Interviewer: What is the target?

Designer: A NIPSNAP domain-containing protein, or possibly one domain of it, paired with an 87-residue helical minibinder. Structures and binding effects alike are computed estimates, with no experiment behind them.

Interviewer: The target reads: MDEVIDVFLEYKIDQNYVTQYEEYMPTVKRMLETFGAYDIKWFEAANDQPYLYVEMFKVNKHEHYEAIKSLRQAEENHFSKEFALFVDGGARKIHCWAFKQKKI

The starting binder reads: SKKEMLKELEEVFEKFMKGGKIKDLEKFLKIAKIMAEASGKQQLINIVKAAIGQFEEVKGSEEQFQEKLEDFKEIALIILEMIQASQ

Modelled complex:
């Protein structure tokens, strides 16, 4: 429960909302931090995958991951509704996974 | 009843948003937990559980609570909205 968990979010942004999405990311970062995320990184695809974005961060408890996943995939609050407007295919297309780092 | 519990939740929410007091947030989260569990909505249950965990970490220190007060206000609003939608 107190091991570091690496969390990934992946989604495509509707091309008509890219500017609004990018302007909203400081709000997203604050919400992640509120639920225990740290070392937050944000990426756009470096290949021919237009509008594909990834967020990566760490949490120290599984319940933090579960809450963040729940919040990011929800639709019934002001934060989730706003973010979902930007996402191509809506909140159902926000993919969220958690990983434990393995030693090579 | 669910209507009465929701009215109590909304009243304590407004009190917390105005006064920012530990006791009001504690009461809000207790009602929210009951309502989240009764809803059967796992997303809401997960969010309320994590919010309670964050509150428990700081409720013993007024200084630490005040540092997170605006975060708790935003969390409380999100929880209230999701509970209202579940009715």
């Amino acid at each position: 429960m107190d091991e570091v968990i690496d969390v990934f979010l992946e989604y495509k942004i509707d091309q008509n909302y890219v500017t609004q999405y990018e302007e909203y990311m400081p709000t997203v970062k604050r919400m992640l931090e509120t639920f225990g995320a740290y070392d937050i990184k944000w990426f756009e695809a470096a290949n021919d995958q237009p509008y594909l974005y990834v967020e990566m961060f760490k949490v120290n408890k599984h319940e933090h991951y579960e809450a963040i996943k729940s919040l990011r995939q929800a639709e019934e609050n002001h934060f989730s509704k706003e973010f979902a407007l930007f996402v191509d295919g809506g909140a159902r297309k926000i993919h969220c996974w958690a990983f434990k780092q393995k030693k090579i | 009843s669910k209507k009465e519990m929701l009215k109590e939740l909304e009243e304590v929410f407004e009190k917390f948003m105005k006064g920012g007091k530990i006791k009001d947030l504690e009461k809000f989260l207790k009602i929210a937990k009951i309502m989240a569990e009764a809803s059967g909505k796992q997303q809401l249950i997960n969010i309320v559980k994590a919010a309670i965990g964050q509150f428990e970490e700081v409720k013993g220190s007024e200084e630490q609570f005040q540092e997170k007060l605006e975060d708790f206000k935003e969390i409380a609003l999100i929880i209230l909205e999701m509970i209202q939608a579940s009715q």

Where do they meet?

Designer: The binder's third and fourth helices cover a mostly helical patch of the target. Target Met31, Phe35 and Leu71 offer hydrophobic surface, while Thr34, Lys61, Ser70, Asn77 and His78 offer polar partners. Swaps are always in the binder, and the contacts we name for them are on the target. Each trial is compared with the incumbent, the best design so far.

Interviewer: Take Q54Y+E74Q+I75L+I78V. Binder Gln54 grazes the site, Glu74 touches Met31, Ile75 covers Thr34 and Phe35, and Ile78 reaches Met31, Leu71, Asn77 and His78. Is this bad news for binding?

Designer: Yes, predicted binding weakens. Tyr54 meets Thr34 and Gln74 hydrogen-bonds to His78, but Leu75 keeps only Phe35 and Val78 only Asn77. Binder Glu57 also loses its salt bridge to Lys61. Thinner packing may be responsible.

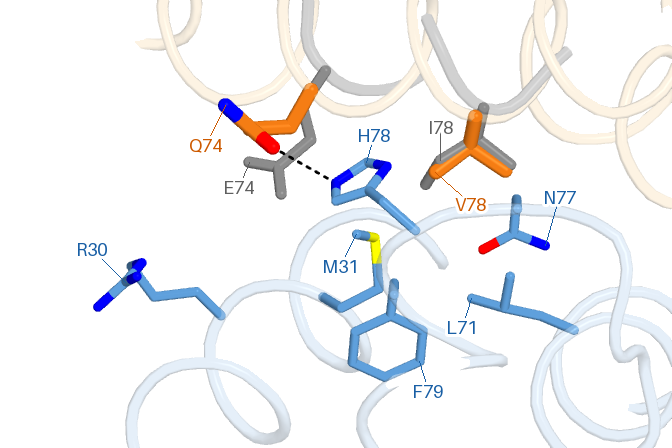
I78V and E74Q near target Met31, Asn77 and His78, with old side chains gray, new ones orange and target residues blue. The close-ups each come from a single predicted structure, whose polar contacts are dashed; a bond that most other predictions lack is treated as absent in the text.

Interviewer: Binder Asp71 rests against Thr34. Does binding survive D71S intact?

Designer: Yes, and it is predicted to improve. Ser71 keeps that contact and adds a hydrogen bond to Thr34, which probably helps. This becomes the incumbent.

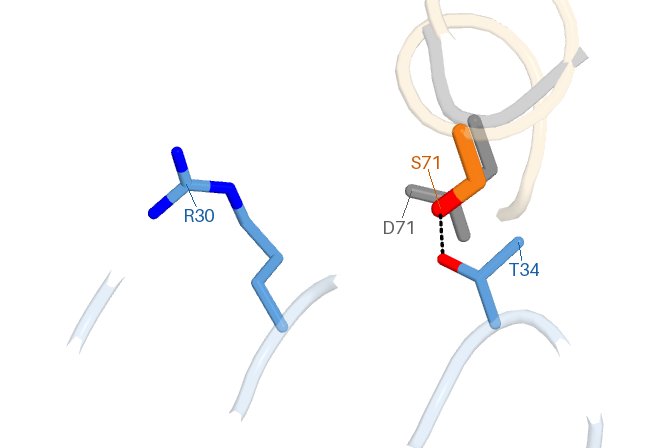
D71S beside target Arg30 and Thr34.

Interviewer: Predict the outcome of I47M+Q54R+I78V+M82R. Binder Ile47 contacts Phe35, Ser70 and Leu71, Gln54 bonds to Thr34's backbone, Ile78 spans Met31 to His78, and Met82 lies against Glu76 and Asn77.

Designer: Complex formation is predicted to be strongly disfavoured. No reliable arrangement emerges, so new contacts are unknown. Altering three hydrophobic packing residues together may cost too much.

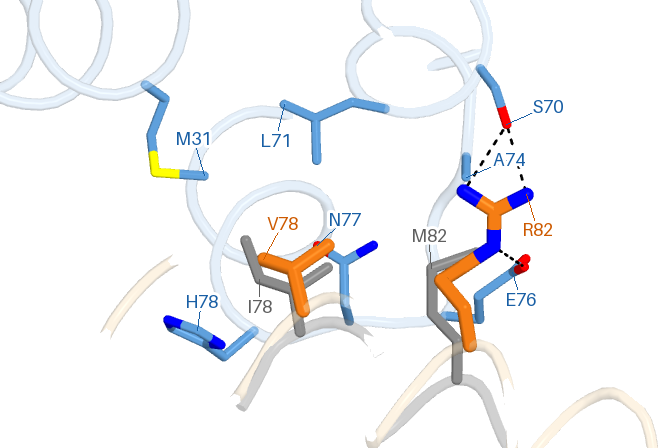
I78V and M82R near target Leu71, Glu76, Asn77 and His78.

Interviewer: Evaluate Q43R+K49T+A50Q+E81Y. Binder Gln43 touches Ser70 and Ala74, Lys49 brushes Glu63, Ala50 meets Phe35, and Glu81 lies against Asn77 and hydrogen-bonds to His78, including its backbone.

Designer: Predicted affinity falls sharply, and the binder's placement becomes uncertain. Losing Glu81's bonds or crowding position 50 could each explain it.

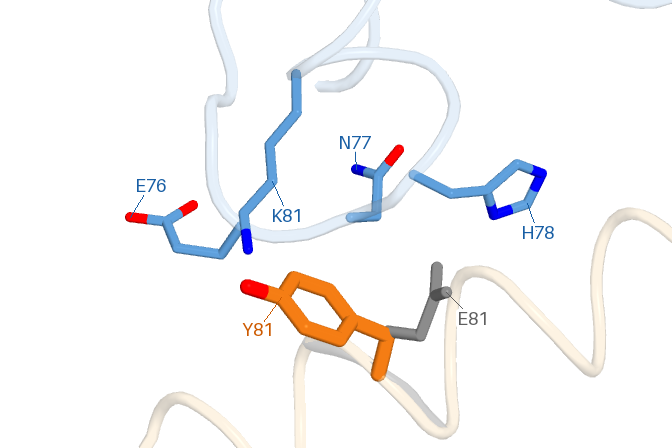
E81Y, laid onto the earlier design's pose, near target Glu76, Asn77, His78 and Lys81.

Interviewer: Is I34E+Q43K+Q54L+S71D bad news? Binder Ile34 has no lasting contact, Gln43 touches Ser70 and Ala74, and Gln54 and Ser71 both bond to Thr34.

Designer: No, the prediction is good news, and all four carry forward. Lys43 adds Gln73, Leu54 settles against Phe35, and Glu34 stays off the interface. The restored Asp71 keeps the Thr34 hydrogen bond, so serine is not needed for it. Leucine on an aromatic ring is a plausible gain, though no swap is isolated.

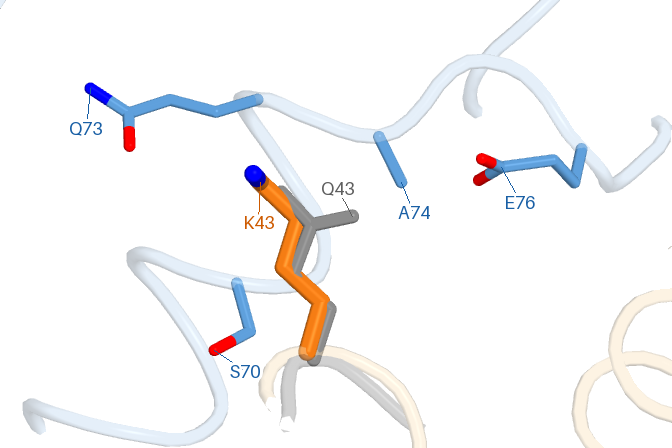
Q43K beside target Ser70, Gln73 and Ala74.

Interviewer: Does binding survive K43P+E70L+L77R+E81R? Binder Lys43 covers Ser70, Gln73 and Ala74, Glu70 has no regular partner, and Leu77 and Glu81 hold His78.

Designer: No, modelled binding weakens greatly. Pro43 keeps only Ser70, Leu70 finds no partner, and neither arginine holds His78. Binder Ile78 also slips off Met31 and Leu71. Releasing His78 probably hurts, and proline may disturb the helix.

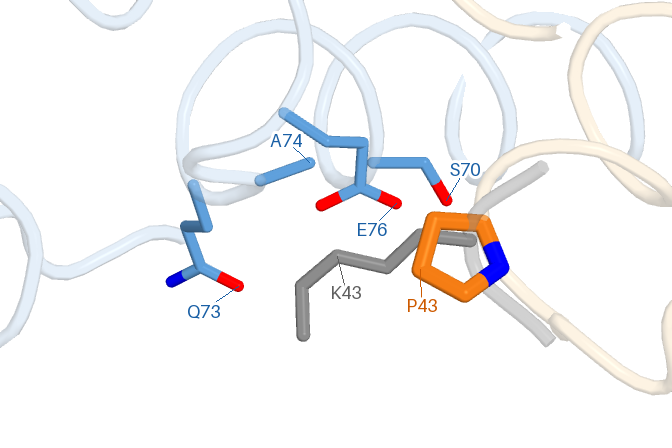
K43P beside target Ser70, Gln73 and Ala74.

Interviewer: Predict the outcome of A50G+G53S. Binder Ala50 meets Phe35, and Gly53 grazes Glu63.

Designer: Complex formation is predicted to be favoured, giving a new incumbent. Gly50 makes only light contact, Ser53 hydrogen-bonds to His64, and binder Leu54 now reaches His64 too. Removing a methyl while adding a hydroxyl may seat this stretch better.

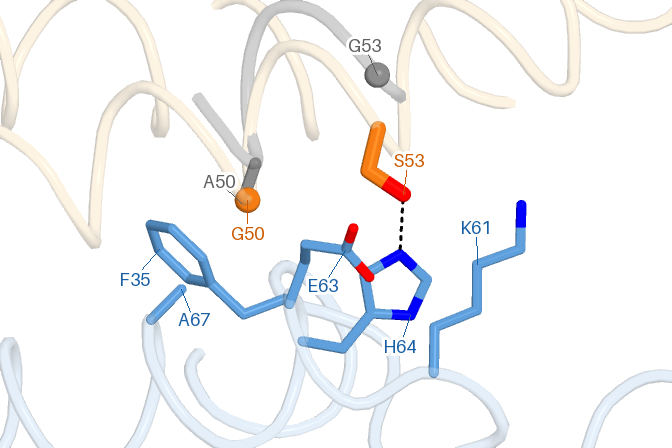
A50G and G53S near target Phe35, Glu63, His64 and Ala67.

Interviewer: Evaluate I47F. Binder Ile47 sits among Phe35, Ala67, Ser70 and Leu71.

Designer: Predicted affinity decreases. Phe47 keeps all but Ser70, while binder Lys43 loses Ala74 and Met82 loses Asn77. The ring is hydrophobic but probably too bulky, shifting its neighbours.

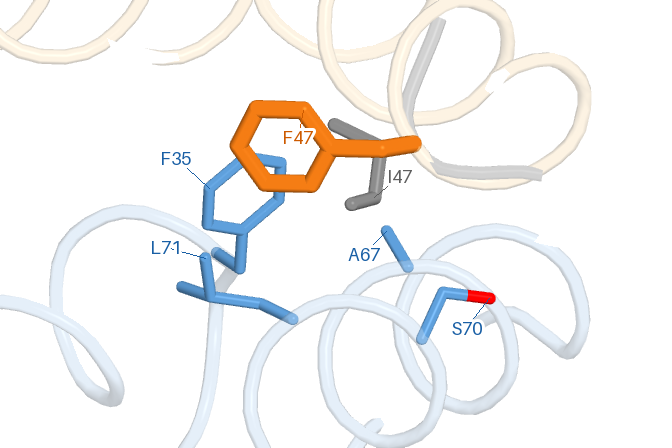
I47F among target Phe35, Ala67, Ser70 and Leu71.

Interviewer: Is K43E+I47R+E81A+A85E bad news? Binder Lys43 lies by Ser70, Ile47 occupies that hydrophobic patch, Glu81 bonds to His78, and Ala85 touches Glu76.

Designer: Yes, very bad in the prediction, with no dependable docked structure. Likely costs include charge in the hydrophobic patch, lost His78 bonds and an acid facing Glu76.

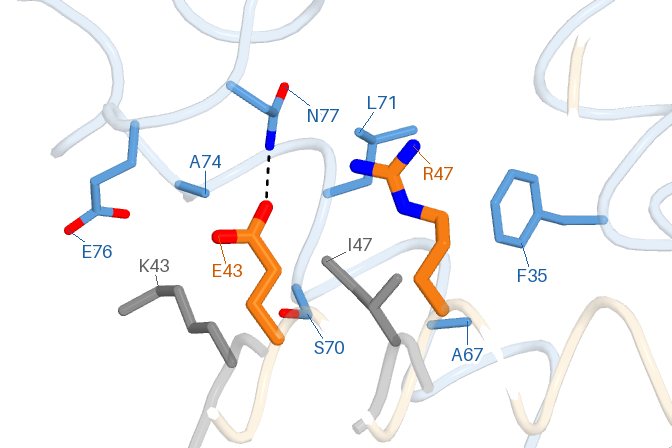
K43E and I47R near target Phe35, Ser70, Leu71 and Ala74.

Interviewer: Does binding survive I47A+I75M+L77H+I78R? Binder Ile47 and Ile75 share Phe35, Leu77 touches His78, and Ile78 touches Asn77 and His78.

Designer: No, it is predicted to weaken severely. Ala47 retains only Leu71, His77 disengages, and Arg78 turns to Met31, though Met75 keeps Thr34 and Phe35. Binder Glu74 and Glu81 lose hydrogen bonds to His78. Both the hydrophobic patch and the histidine seem poorly covered.

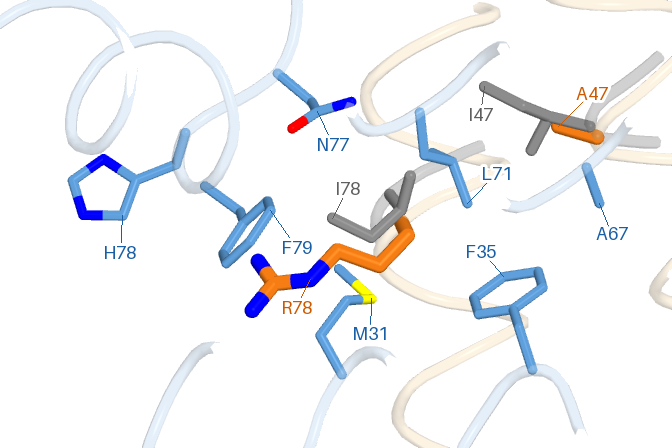
I78R and I47A near target Met31, Phe35, Leu71 and His78.

Interviewer: Predict the outcome of E57M+E81R. Binder Glu57 pairs with Lys61, though it is near the like-charged Asp2, and Glu81 bonds to His78.

Designer: Complex formation is predicted to be disfavoured. Met57 just brushes His64, and Arg81 has no stable partner. Binder Glu74 trades Met31 and His78 for Arg30 and Thr34. That apparently cannot replace the two glutamates' interactions.

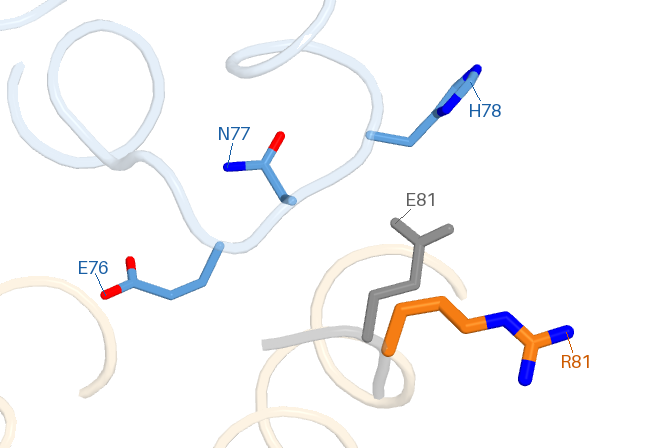
E81R near target Glu76, Asn77 and His78.

Interviewer: Evaluate S53L+E57Y+E81Q+M82R. Binder Ser53 bonds to His64, Glu57 to Lys61 and Glu81 to His78, while Met82 touches Glu76 and Asn77.

Designer: Expected affinity drops steeply, with no trustworthy placement to inspect. Disturbing polar anchors at both ends of the site is a likely cause.

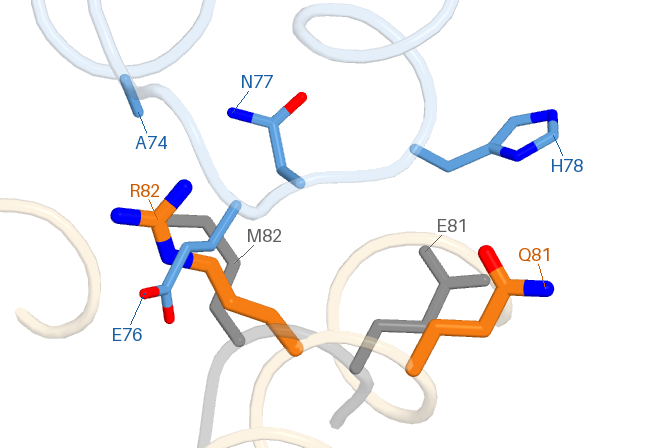
M82R and E81Q near target Glu76, Asn77 and His78.

Interviewer: Is K43N bad news? Binder Lys43 runs along Ser70, Gln73 and Ala74.

Designer: Neither good nor bad, as predicted binding is about the same. Asn43 touches only Ser70 but hydrogen-bonds to it, perhaps offsetting its shorter reach. The incumbent keeps lysine.

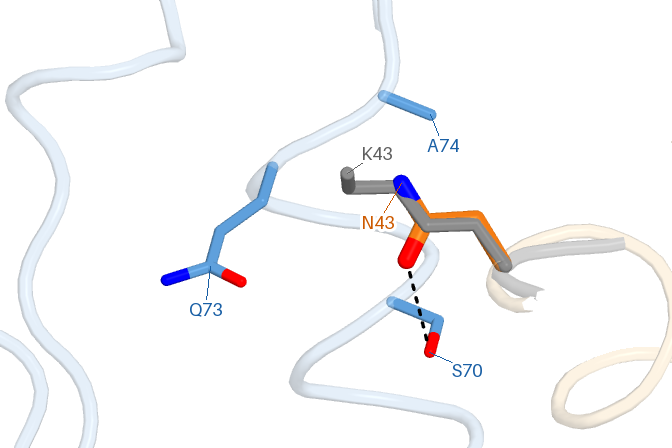
K43N beside target Ser70, Gln73 and Ala74.

Interviewer: Binder Ile75 rests on Thr34 and Phe35. Does binding survive I75L intact?

Designer: No, it weakens in the prediction. Leu75 touches the same pair, but binder Asp71 loses a salt bridge to Arg30 that it makes in the incumbent. The residues are isomers, so shape probably matters here.

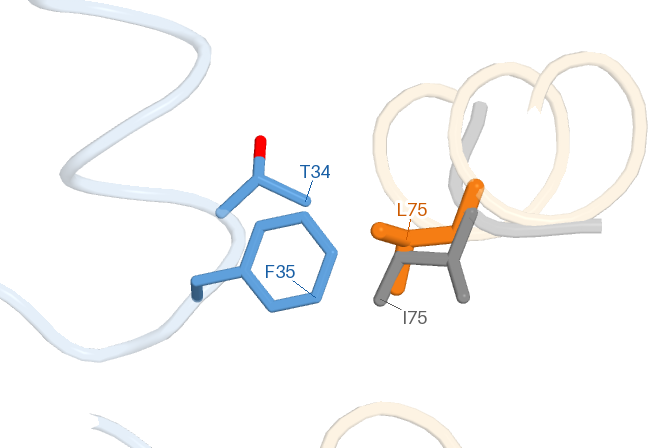
I75L against target Thr34 and Phe35.

Interviewer: Predict the outcome of D71N+E74Y+I75E+A85D. Binder Asp71 bonds to Arg30 and Thr34, Glu74 touches Met31 and bonds to His78, Ile75 covers Thr34 and Phe35, and Ala85 meets Glu76.

Designer: Complex formation is predicted to be disfavoured. Asn71 loses both bonds, and Tyr74 gains Thr34 but releases His78. Glu75 and Asp85 keep their contacts, yet put negative charge against an aromatic ring and another acid, which probably suits neither.

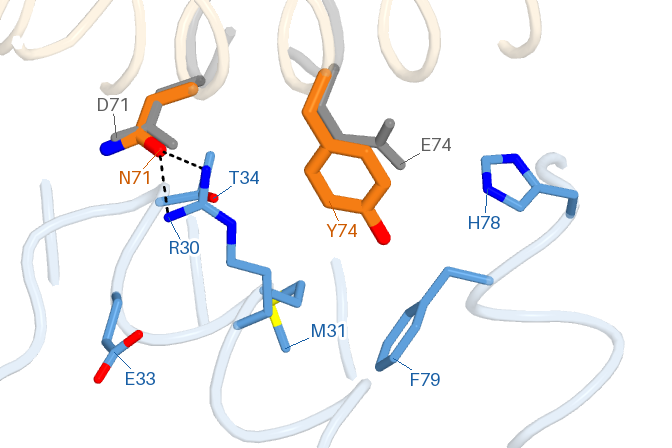
E74Y and D71N near target Arg30, Met31, Thr34 and His78.

Interviewer: Evaluate I75F+A85G. Binder Ile75 again starts on Thr34 and Phe35, and Ala85 on Glu76.

Designer: Computed affinity decreases. Phe75 keeps both partners, while Gly85 loses Glu76. That loss, glycine's poorer helix stability or the ring's fit could be responsible.

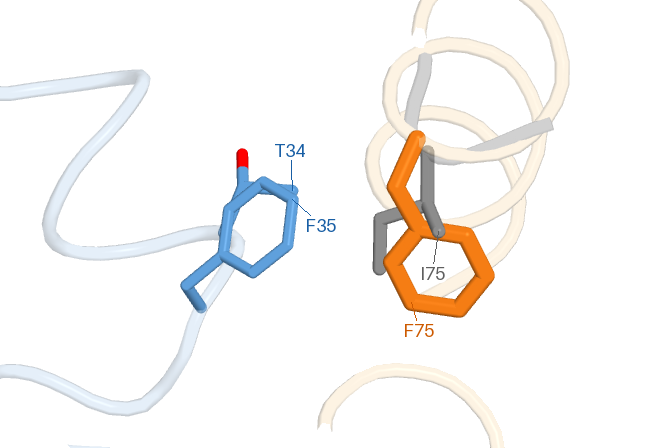
I75F against target Thr34 and Phe35.

Interviewer: Which design comes out best?

Designer: The one carrying I34E+Q43K+A50G+G53S+Q54L, with Asp71 restored. It is predicted to bind far better than the start, with a confidently modelled interface.

Its sequence is: SKKEMLKELEEVFEKFMKGGKIKDLEKFLKIAKEMAEASGKQKLINIVKGAISLFEEVKGSEEQFQEKLEDFKEIALIILEMIQASQ

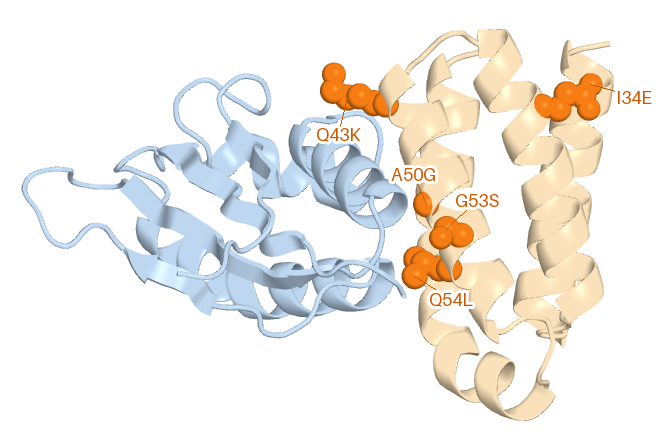
The final complex, with the target pale blue, the binder pale orange and side chains that differ from the start as orange spheres.

Interviewer: What does this target want from a binder?

Designer: The predictions favour well-fitted aliphatic side chains around target Phe35: isoleucine at binder positions 47 and 75, each preferred in a single swap, and leucine at 54. Binder Leu77, Ile78 and Met82 cover the target's Glu76 to His78 stretch.

Around that packing, they favour binder Glu74 and Glu81 bonding to target His78, Asp71 to Arg30 and Thr34, Glu57 to Lys61, Asn46 to Ser70, and Ser53 to His64, with glycine nearby at binder position 50. Binder position 43 accepts lysine or asparagine.

Avoid extra bulk at binder position 47, charges in place of the packing residues, acids facing target Glu76, and replacing binder Glu81. Apart from the point about bulk, those cautions rest on combined swaps, so each residue's share is uncertain.